# Mutating a minibinder against a cyclophilin-like domain-containing protein

The target was a cyclophilin-like domain-containing protein.

Target sequence: MRIRLTAGETVLNATLDDNAAARDFASLLPLTLQMNDLLKREKYGRLPRSLAAGGTPQFSYEIGHIAYWSPGPDIAVFYDHDGQSIPAPGIVILGEINSGADAFKKYDGTVDVTIEAVG

Starting binder sequence: DEEAIRIVREELGPNVYLLFSIKKDGRNIYYFRTTDSEFYAFDADEEGDGDLFQLTKEEINKVRDSIN

Predicted starting complex, target first:
Amino acid sequence: MRIRLTAGETVLNATLDDNAAARDFASLLPLTLQMNDLLKREKYGRLPRSLAAGGTPQFSYEIGHIAYWSPGPDIAVFYDHDGQSIPAPGIVILGEINSGADAFKKYDGTVDVTIEAVG
Amino acid sequence: DEEAIRIVREELGPNVYLLFSIKKDGRNIYYFRTTDSEFYAFDADEEGDGDLFQLTKEEINKVRDSIN
């Protein structure tokens, strides 16, 4: 499934994975979230509810990953890599930005991100 | 460190999660977040005794910059 993330002038295309959590996330779209920065590596925002169980939680991430952090419950978008692993309970990868995730580096504070399904 | 996590959770409750740790001047400093986006440091000596204090987002970013 293809999605679009819009933050100010920045428009990024992304693709969701085929798992139950990603499908449940898609059912919430469109969303506009006020996203905060964590450690200059990710933007995160509170989801309106927890997602269905799906995928295997993991402790690693790559630039461009879109991930679910169940304790928030939060969505996270990784735009840089700090060399650290994600401690327990880890994250569930929902999908990834096709290219250009590093554009999020220009937003130091909070930013409103609209996430929507594409076509 | 599991012991640091246990101590911090006894003080702050179960909804606190380790981000990373550093070793500085013979001490271990453990950095945590809560589910409400609050940040804390647990500054432990080599025996695991230590102080817990709250950080701003700007403060934890400065720590991240110092280890990068």

All structures and effects of mutations described here were predicted by computer rather than measured.

Mutant 1. Ser21Ala + Asp36Glu amounted to a neutral change in predicted binding. The binder's position 21, on its first strand, had no lasting contact with the target as serine or alanine. Its loop residue 36 only grazed target Arg46, even with the longer acidic side chain. The starting binder remained the reference, the design on which the next mutant was built.

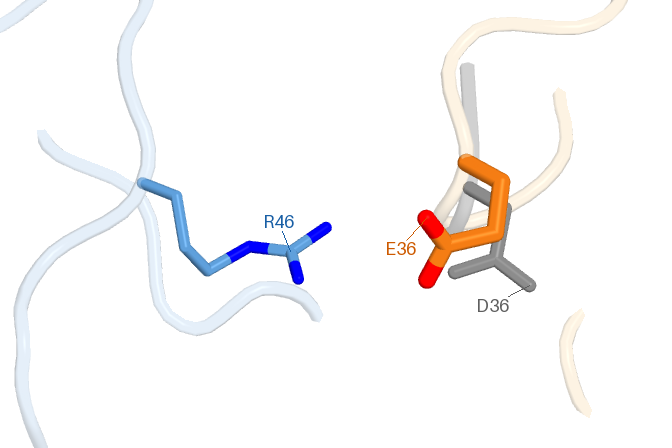
Asp36Glu near target Arg46, with the old side chain in gray, the new one in orange and the target residue in blue. These views use one predicted model apiece and draw its polar contacts as dashes; the discussion ignores those that don't recur across predictions.

Mutant 2. With Ile7Thr + Phe53Glu in place, binding was expected to stay level with the reference. Neither binder position, on the first helix and fourth strand respectively, engaged the target before or after, which probably explains why more polar side chains were tolerated. The pair was not kept.

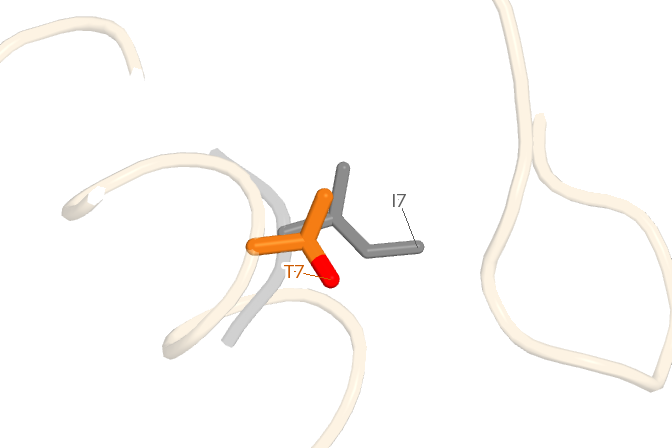
Ile7Thr, with no target residue near enough to be drawn.

Mutant 3. The sequence containing Asp36Glu + Ser66Asp was predicted to bind more tightly and became the reference. The mutated residues offered little explanation: binder Glu36 still only brushed target Arg46, and position 66, on the second helix, made no stable contact. Elsewhere, binder Asn61 gained packing against target Leu38 and a hydrogen bond to the target's Leu39 backbone, and binder Phe20 reached target Gln84, although the binder's Leu19 and Ser37 loosened their contacts.

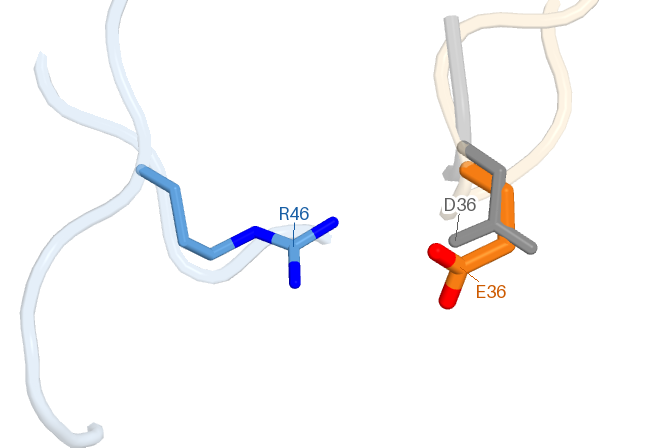
Asp36Glu beside target Arg46.

Mutant 4. Judged against the reference, Leu19Tyr + Ile67Lys greatly diminished predicted binding. Binder Leu19 had lightly touched target Leu38, Ser85 and Pro87, while binder Ile67 lay against target Gln84. The mutant could not be placed reliably on the target, so crowding by the larger tyrosine was only one possible cause.

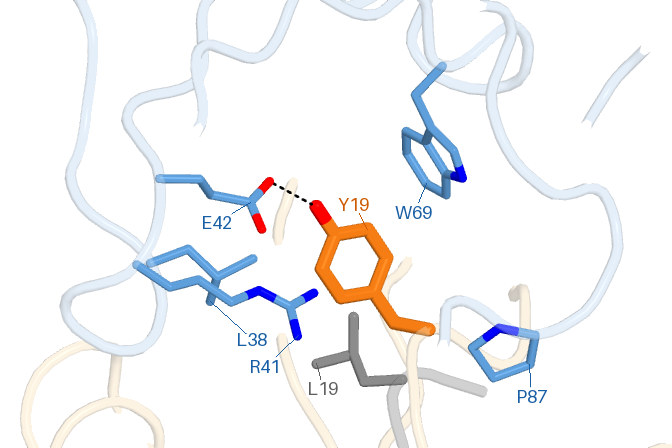
Leu19Tyr among target Leu38, Arg41, Glu42, Trp69 and Pro87.

Mutant 5. The Tyr17Thr + Ser37Tyr mutant was expected to show far weaker binding than the reference. Binder Tyr17 had rested against target Trp69, Pro71 and Pro89, a cluster of rings well suited to an aromatic partner, and binder Ser37 had skimmed target Tyr44. No trustworthy arrangement emerged for the mutant. Removing one ring, adding another where space might be limited, or both could have been responsible.

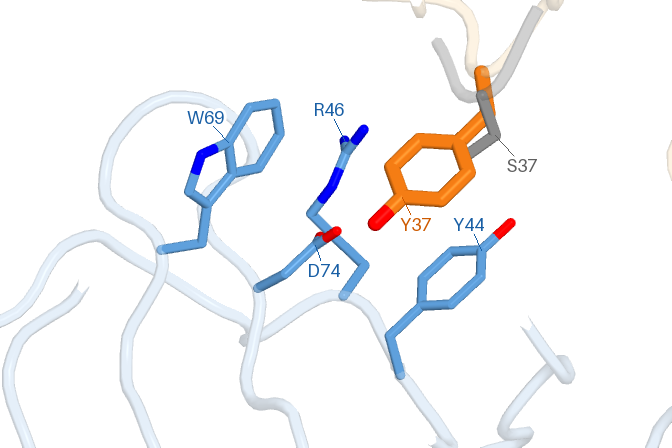
Ser37Tyr overlaid on the reference's pose, with target Tyr44, Arg46, Trp69 and Asp74.

Mutant 6. Phe20Leu + Lys62Ala amounted to a large predicted improvement and became the reference. Binder Leu20, on the first strand, met target Leu39 and Gln84 as phenylalanine had, while the binder's position 62 stayed off the interface. Binder Leu19 and Ile60 both gained packing against target Leu38. The smaller leucine may have let these nonpolar surfaces settle together, though neither mutation was tested alone.

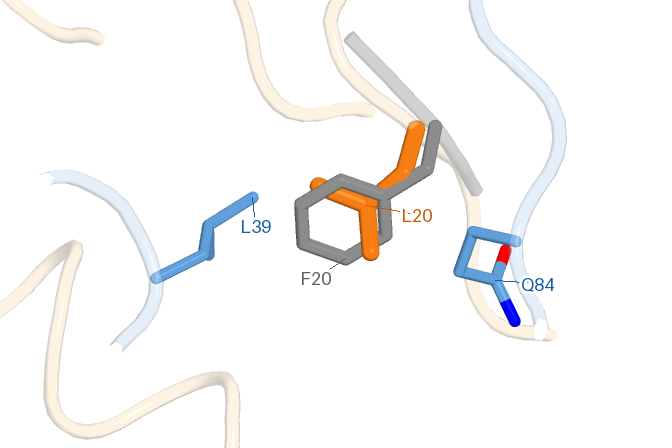
Phe20Leu with target Leu39 and Gln84.

Mutant 7. Once Ile7Thr + Ala41Val + Ile60Met was introduced, binding was expected to increase, and all three mutations were carried into the reference. The contacts did not explain the gain. Binder positions 7 and 41 had no steady target partner, and Met60 only grazed the target's Leu38 and Leu39, where isoleucine had packed. Binder Leu20 also lost its packing against target Leu39, and binder Lys57 its hydrogen bond to target Asn36.

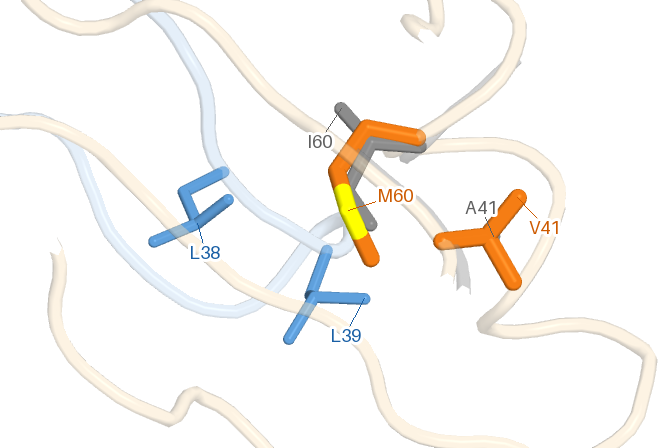
Ile60Met and Ala41Val, shown with target Leu38 and Leu39.

Mutant 8. The sequence containing Thr35Ala + Asn61Asp + Ile67Leu was modelled as binding much more loosely. Binder Asn61 had hydrogen-bonded to the backbone of target Asp37 and Leu39. Aspartate, which lacks the amide donor, lost those bonds and brought a probably repulsive charge near target Asp37. Binder Ala35 kept its backbone bond to target Arg46 but left target Pro71, while binder Leu67 added packing against target Asp82.

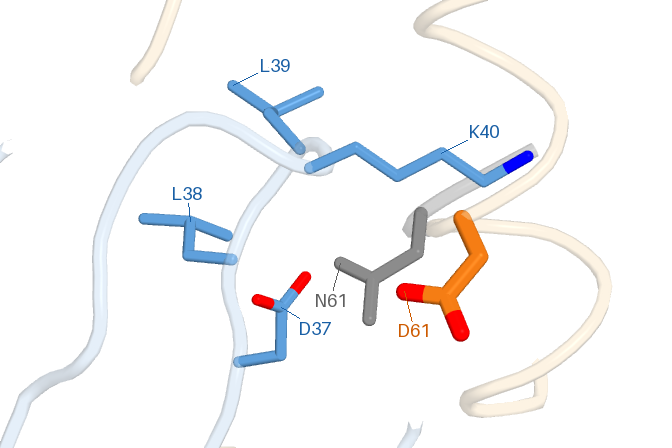
Asn61Asp beside target Asp37, Leu38, Leu39 and Lys40.

Mutant 9. Compared with the reference, Leu19Arg + Lys57Leu diminished predicted binding. Binder Arg19 gave up leucine's packing against target Leu38 for contact with target Trp69 and a salt bridge to target Glu42, but it also approached the positive target Arg41. That repulsion and the lost nonpolar fit may have outweighed the gains, which included binder Leu57 resting on target Asn36.

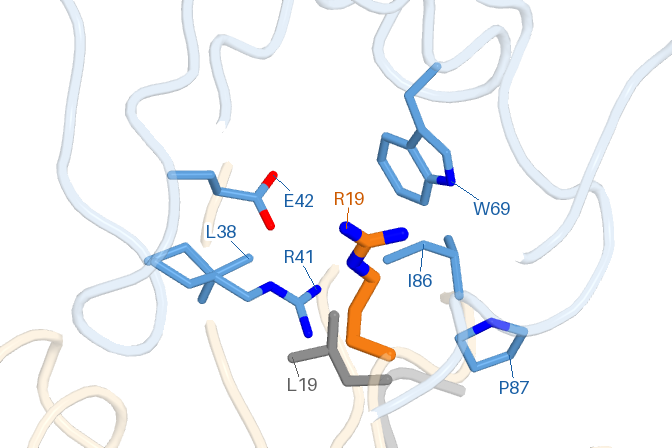
Leu19Arg among target Leu38, Arg41, Glu42 and Trp69.

Mutant 10. The Tyr17Phe + Arg33Tyr + Arg64His mutant was predicted to show far weaker binding. Binder Arg64 had formed a salt bridge to target Asp80 and hydrogen bonds to the backbone of target Leu39, Lys40 and His81; of these, the shorter histidine kept only the Leu39 bond. Binder Tyr33 replaced a salt bridge to target Asp74 with a hydrogen bond. Since binder Phe17 preserved tyrosine's packing, the lost arginines seemed the likelier causes.

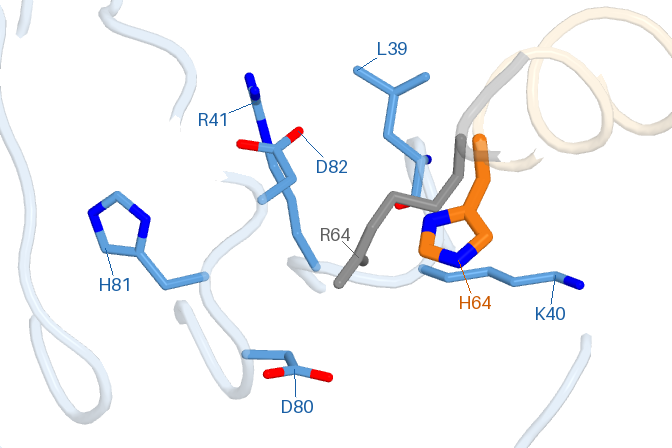
Arg64His with target Leu39, Lys40, Asp80, His81 and Asp82.

Mutant 11. Ser37Arg + Met60Gln was a large predicted setback. Binder Arg37 still lay against target Tyr44, but polar Gln60 lost methionine's light contact with target Leu38 and Leu39. Binder Asn61 also lost its hold on target Asp37 and Leu38. A bulky positive side chain near target Arg46 may have added to the cost.

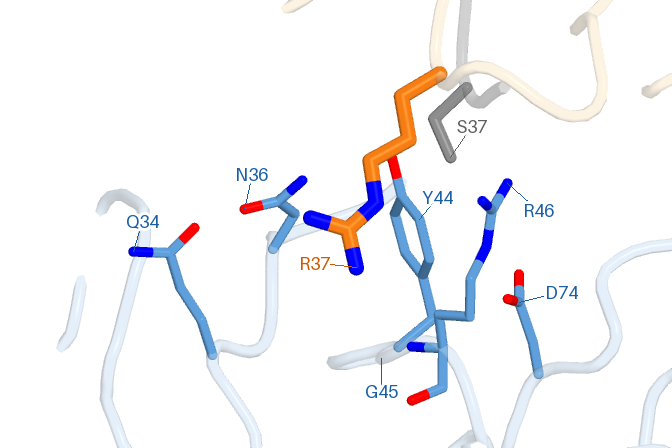
Ser37Arg near target Asn36, Tyr44, Arg46 and Asp74.

Mutant 12. With Phe39Ile + Arg64Asn + Ile67His in place, binding was expected to fall sharply. Binder Ile39, on the third strand, no longer reached target Leu38, and binder Asn64 retained only target Leu39 from arginine's network. Binder Asn61 lost its bonds to the target backbone too. New hydrogen bonds, including one from binder His67 to target Asp82, apparently could not compensate.

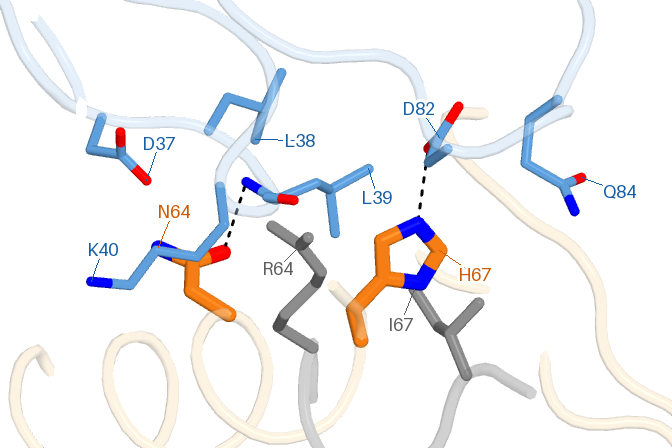
Arg64Asn and Ile67His near target Leu39, Lys40, Asp82 and Gln84, with the reference binder overlaid on the mutant's pose.

Mutant 13. The sequence containing Asn61Lys + Arg64Tyr was computed to bind far more loosely. It replaced both side chains through which the binder's second helix had hydrogen-bonded to the backbone around target Leu39. Losing them was a plausible cause, but the mutant's placement was too uncertain for new contacts to be read.

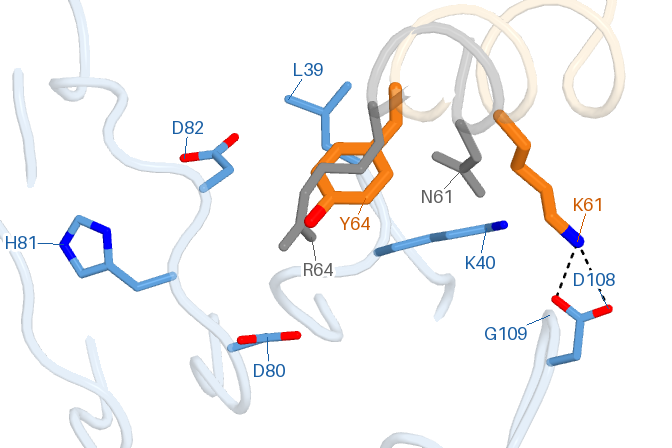
Arg64Tyr and Asn61Lys with target Leu39, Lys40, Asp80, His81 and Asp108.

Mutant 14. Judged against the reference, Ile22Leu + Asp65Glu left predicted binding essentially unchanged, and the pair was not kept. Binder position 22 had no regular target contact in either form. Binder Glu65 preserved aspartate's salt bridge to target Lys40, suggesting that this flexible lysine could accommodate either length of acid.

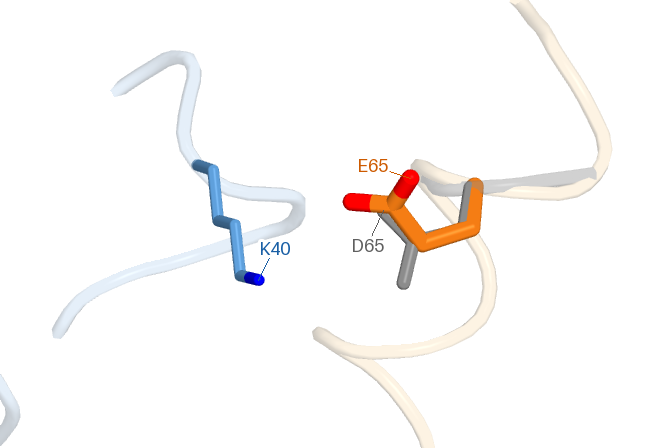
Asp65Glu beside target Lys40.

Mutant 15. The Leu20Phe + Glu36Lys mutant was expected to show weaker binding than the reference. By this stage binder Glu36 formed a salt bridge with target Arg46, which the positive lysine could not maintain. Binder Phe20 added packing against target Leu39, a reminder that extra contact need not accompany a better design. The result agreed with mutant 6 in suggesting leucine at position 20, but the charge reversal could equally have explained it.

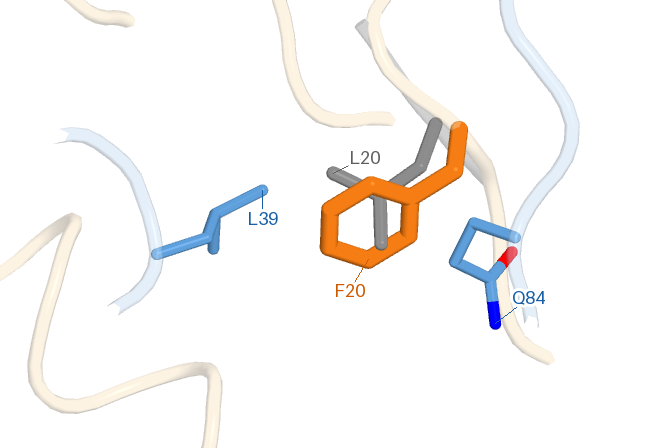
Leu20Phe with target Leu39 and Gln84.

Mutant 16. Lys57Gln + Asn61Phe + Arg64His amounted to a major predicted setback. Binder Phe61 lay against target Asp37, Lys40 and Asp108, and binder His64 against target Leu39 and Lys40, but the hydrogen bonds from both positions and the salt bridge to target Asp80 were gone. Binder position 57 remained marginal. Packing alone seemed a poor substitute for those polar links.

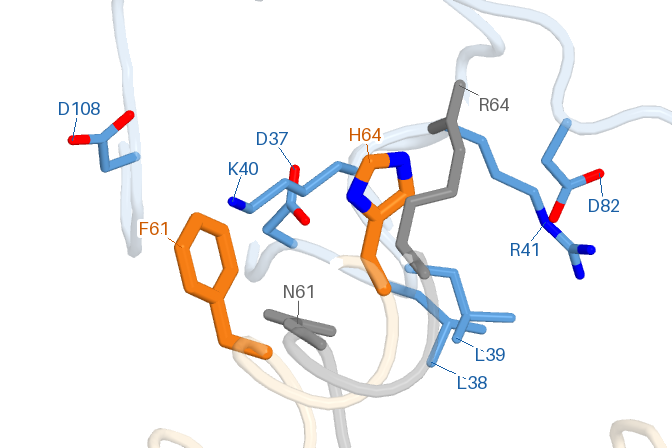
Arg64His and Asn61Phe among target Asp37, Leu39, Lys40, Asp82 and Asp108.

Mutant 17. Once Leu19Phe + Glu36Asp was introduced, binding was expected to decrease. Binder Phe19 reached target Leu39 as well as Leu38, but binder Leu18 lost its packing against target Pro87, and binder Arg33 against target Tyr44. The shorter binder Asp36 gave up the salt bridge to target Arg46. Either a shift caused by the ring or the acid's reduced reach might have been responsible.

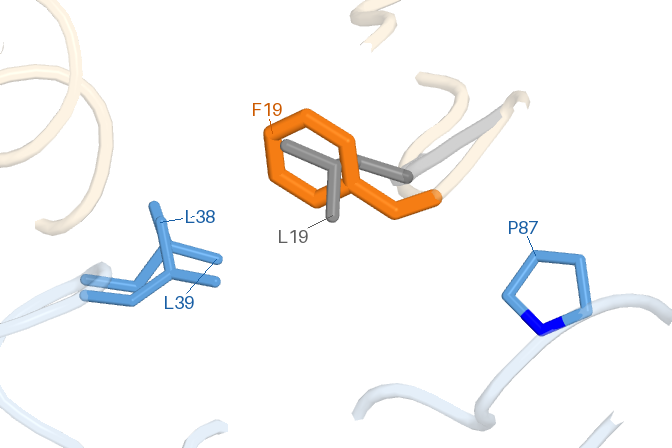
Leu19Phe near target Leu38, Leu39 and Pro87.

Mutant 18. The sequence containing Tyr17Trp + Leu20Asn + Arg33Trp was predicted to bind much more loosely. Binder Tyr17 and Arg33 had both leaned on target Trp69, and binder Leu20 on target Gln84. Two tryptophans might have crowded the surface around target Trp69, and neither could form a salt bridge with target Asp74. Without a dependable structure for the mutant, this remained conjecture.

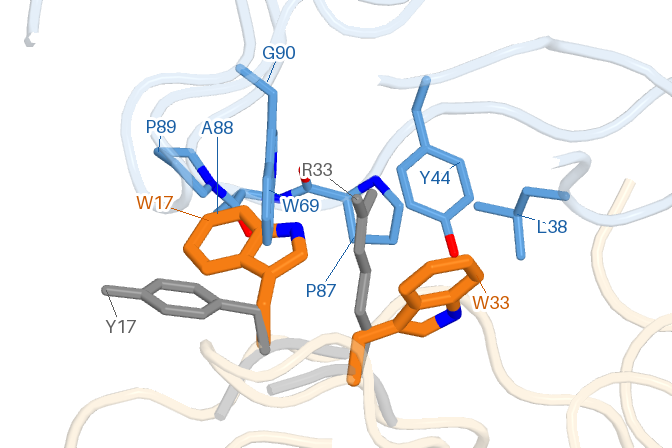
Arg33Trp and Tyr17Trp overlaid on the reference's pose, with target Leu38, Tyr44, Trp69 and Pro89.

Mutant 19. Relative to the reference, Leu18Thr + Thr35Ser + Arg64Trp greatly diminished predicted binding. Binder Thr18 stayed against target Pro87, and binder Ser35 exchanged packing against target Pro71 for a hydrogen bond to its backbone. Binder Trp64 rested on target Leu39 and Lys40 but reproduced none of arginine's polar interactions, probably the costliest of these changes.

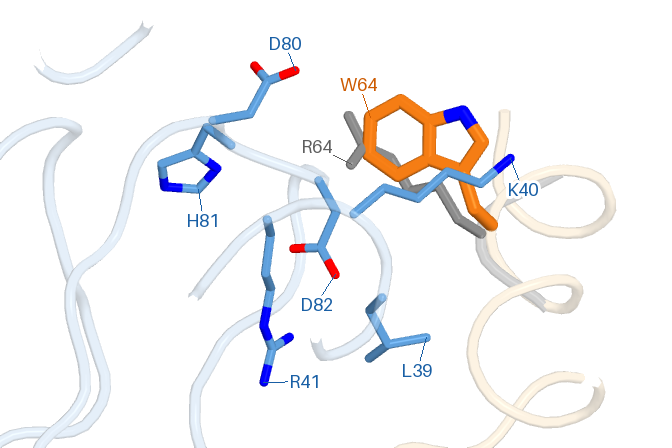
Arg64Trp with target Leu39, Lys40, Asp80, His81 and Asp82.

The best design overall was mutant 7, which was predicted to bind far better than the starting binder and had a confidently modelled interface. It carried Ile7Thr + Phe20Leu + Asp36Glu + Ala41Val + Ile60Met + Lys62Ala + Ser66Asp.

Final binder sequence: DEEAIRTVREELGPNVYLLLSIKKDGRNIYYFRTTESEFYVFDADEEGDGDLFQLTKEEMNAVRDDIN

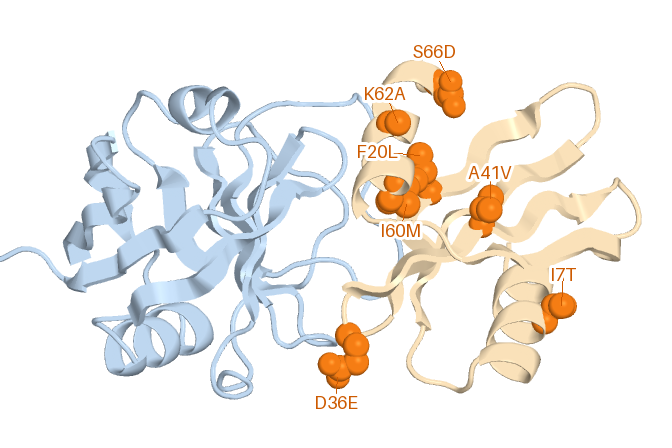
The whole final complex, with the target in pale blue, the binder in pale orange and side chains that differ from the start as orange spheres.

The predictions favored a binder whose second helix offered polar groups to the target's backbone and charged side chains. Binder Asn61 supplied an amide to the backbone of target Asp37 and Leu39, while the long, positive Arg64 linked the target's Leu39 and Lys40 to its Asp80 and His81. Every mutant replacing either binder residue fared far worse, though always with other mutations present. Either acid at binder position 65 suited target Lys40.

On the binder's strands and loops, the predictions favored Tyr17's aromatic ring against target Trp69, Pro71 and Pro89, and Arg33's positive charge at target Asp74. They also favored the binder's nonpolar Leu19 and Phe39 against target Leu38, its Leu20 against target Gln84, its small Ser37 beside target Tyr44, and its Thr35 and Glu36 at target Arg46.

The predictions disfavored mutants with larger side chains at binder positions 19, 20 or 37, like charges near target Asp37, Arg41 or Arg46, or rings in place of the binder's Arg33 and Arg64. Because mutations always came in groups, each of these preferences was an inference from the combined outcomes.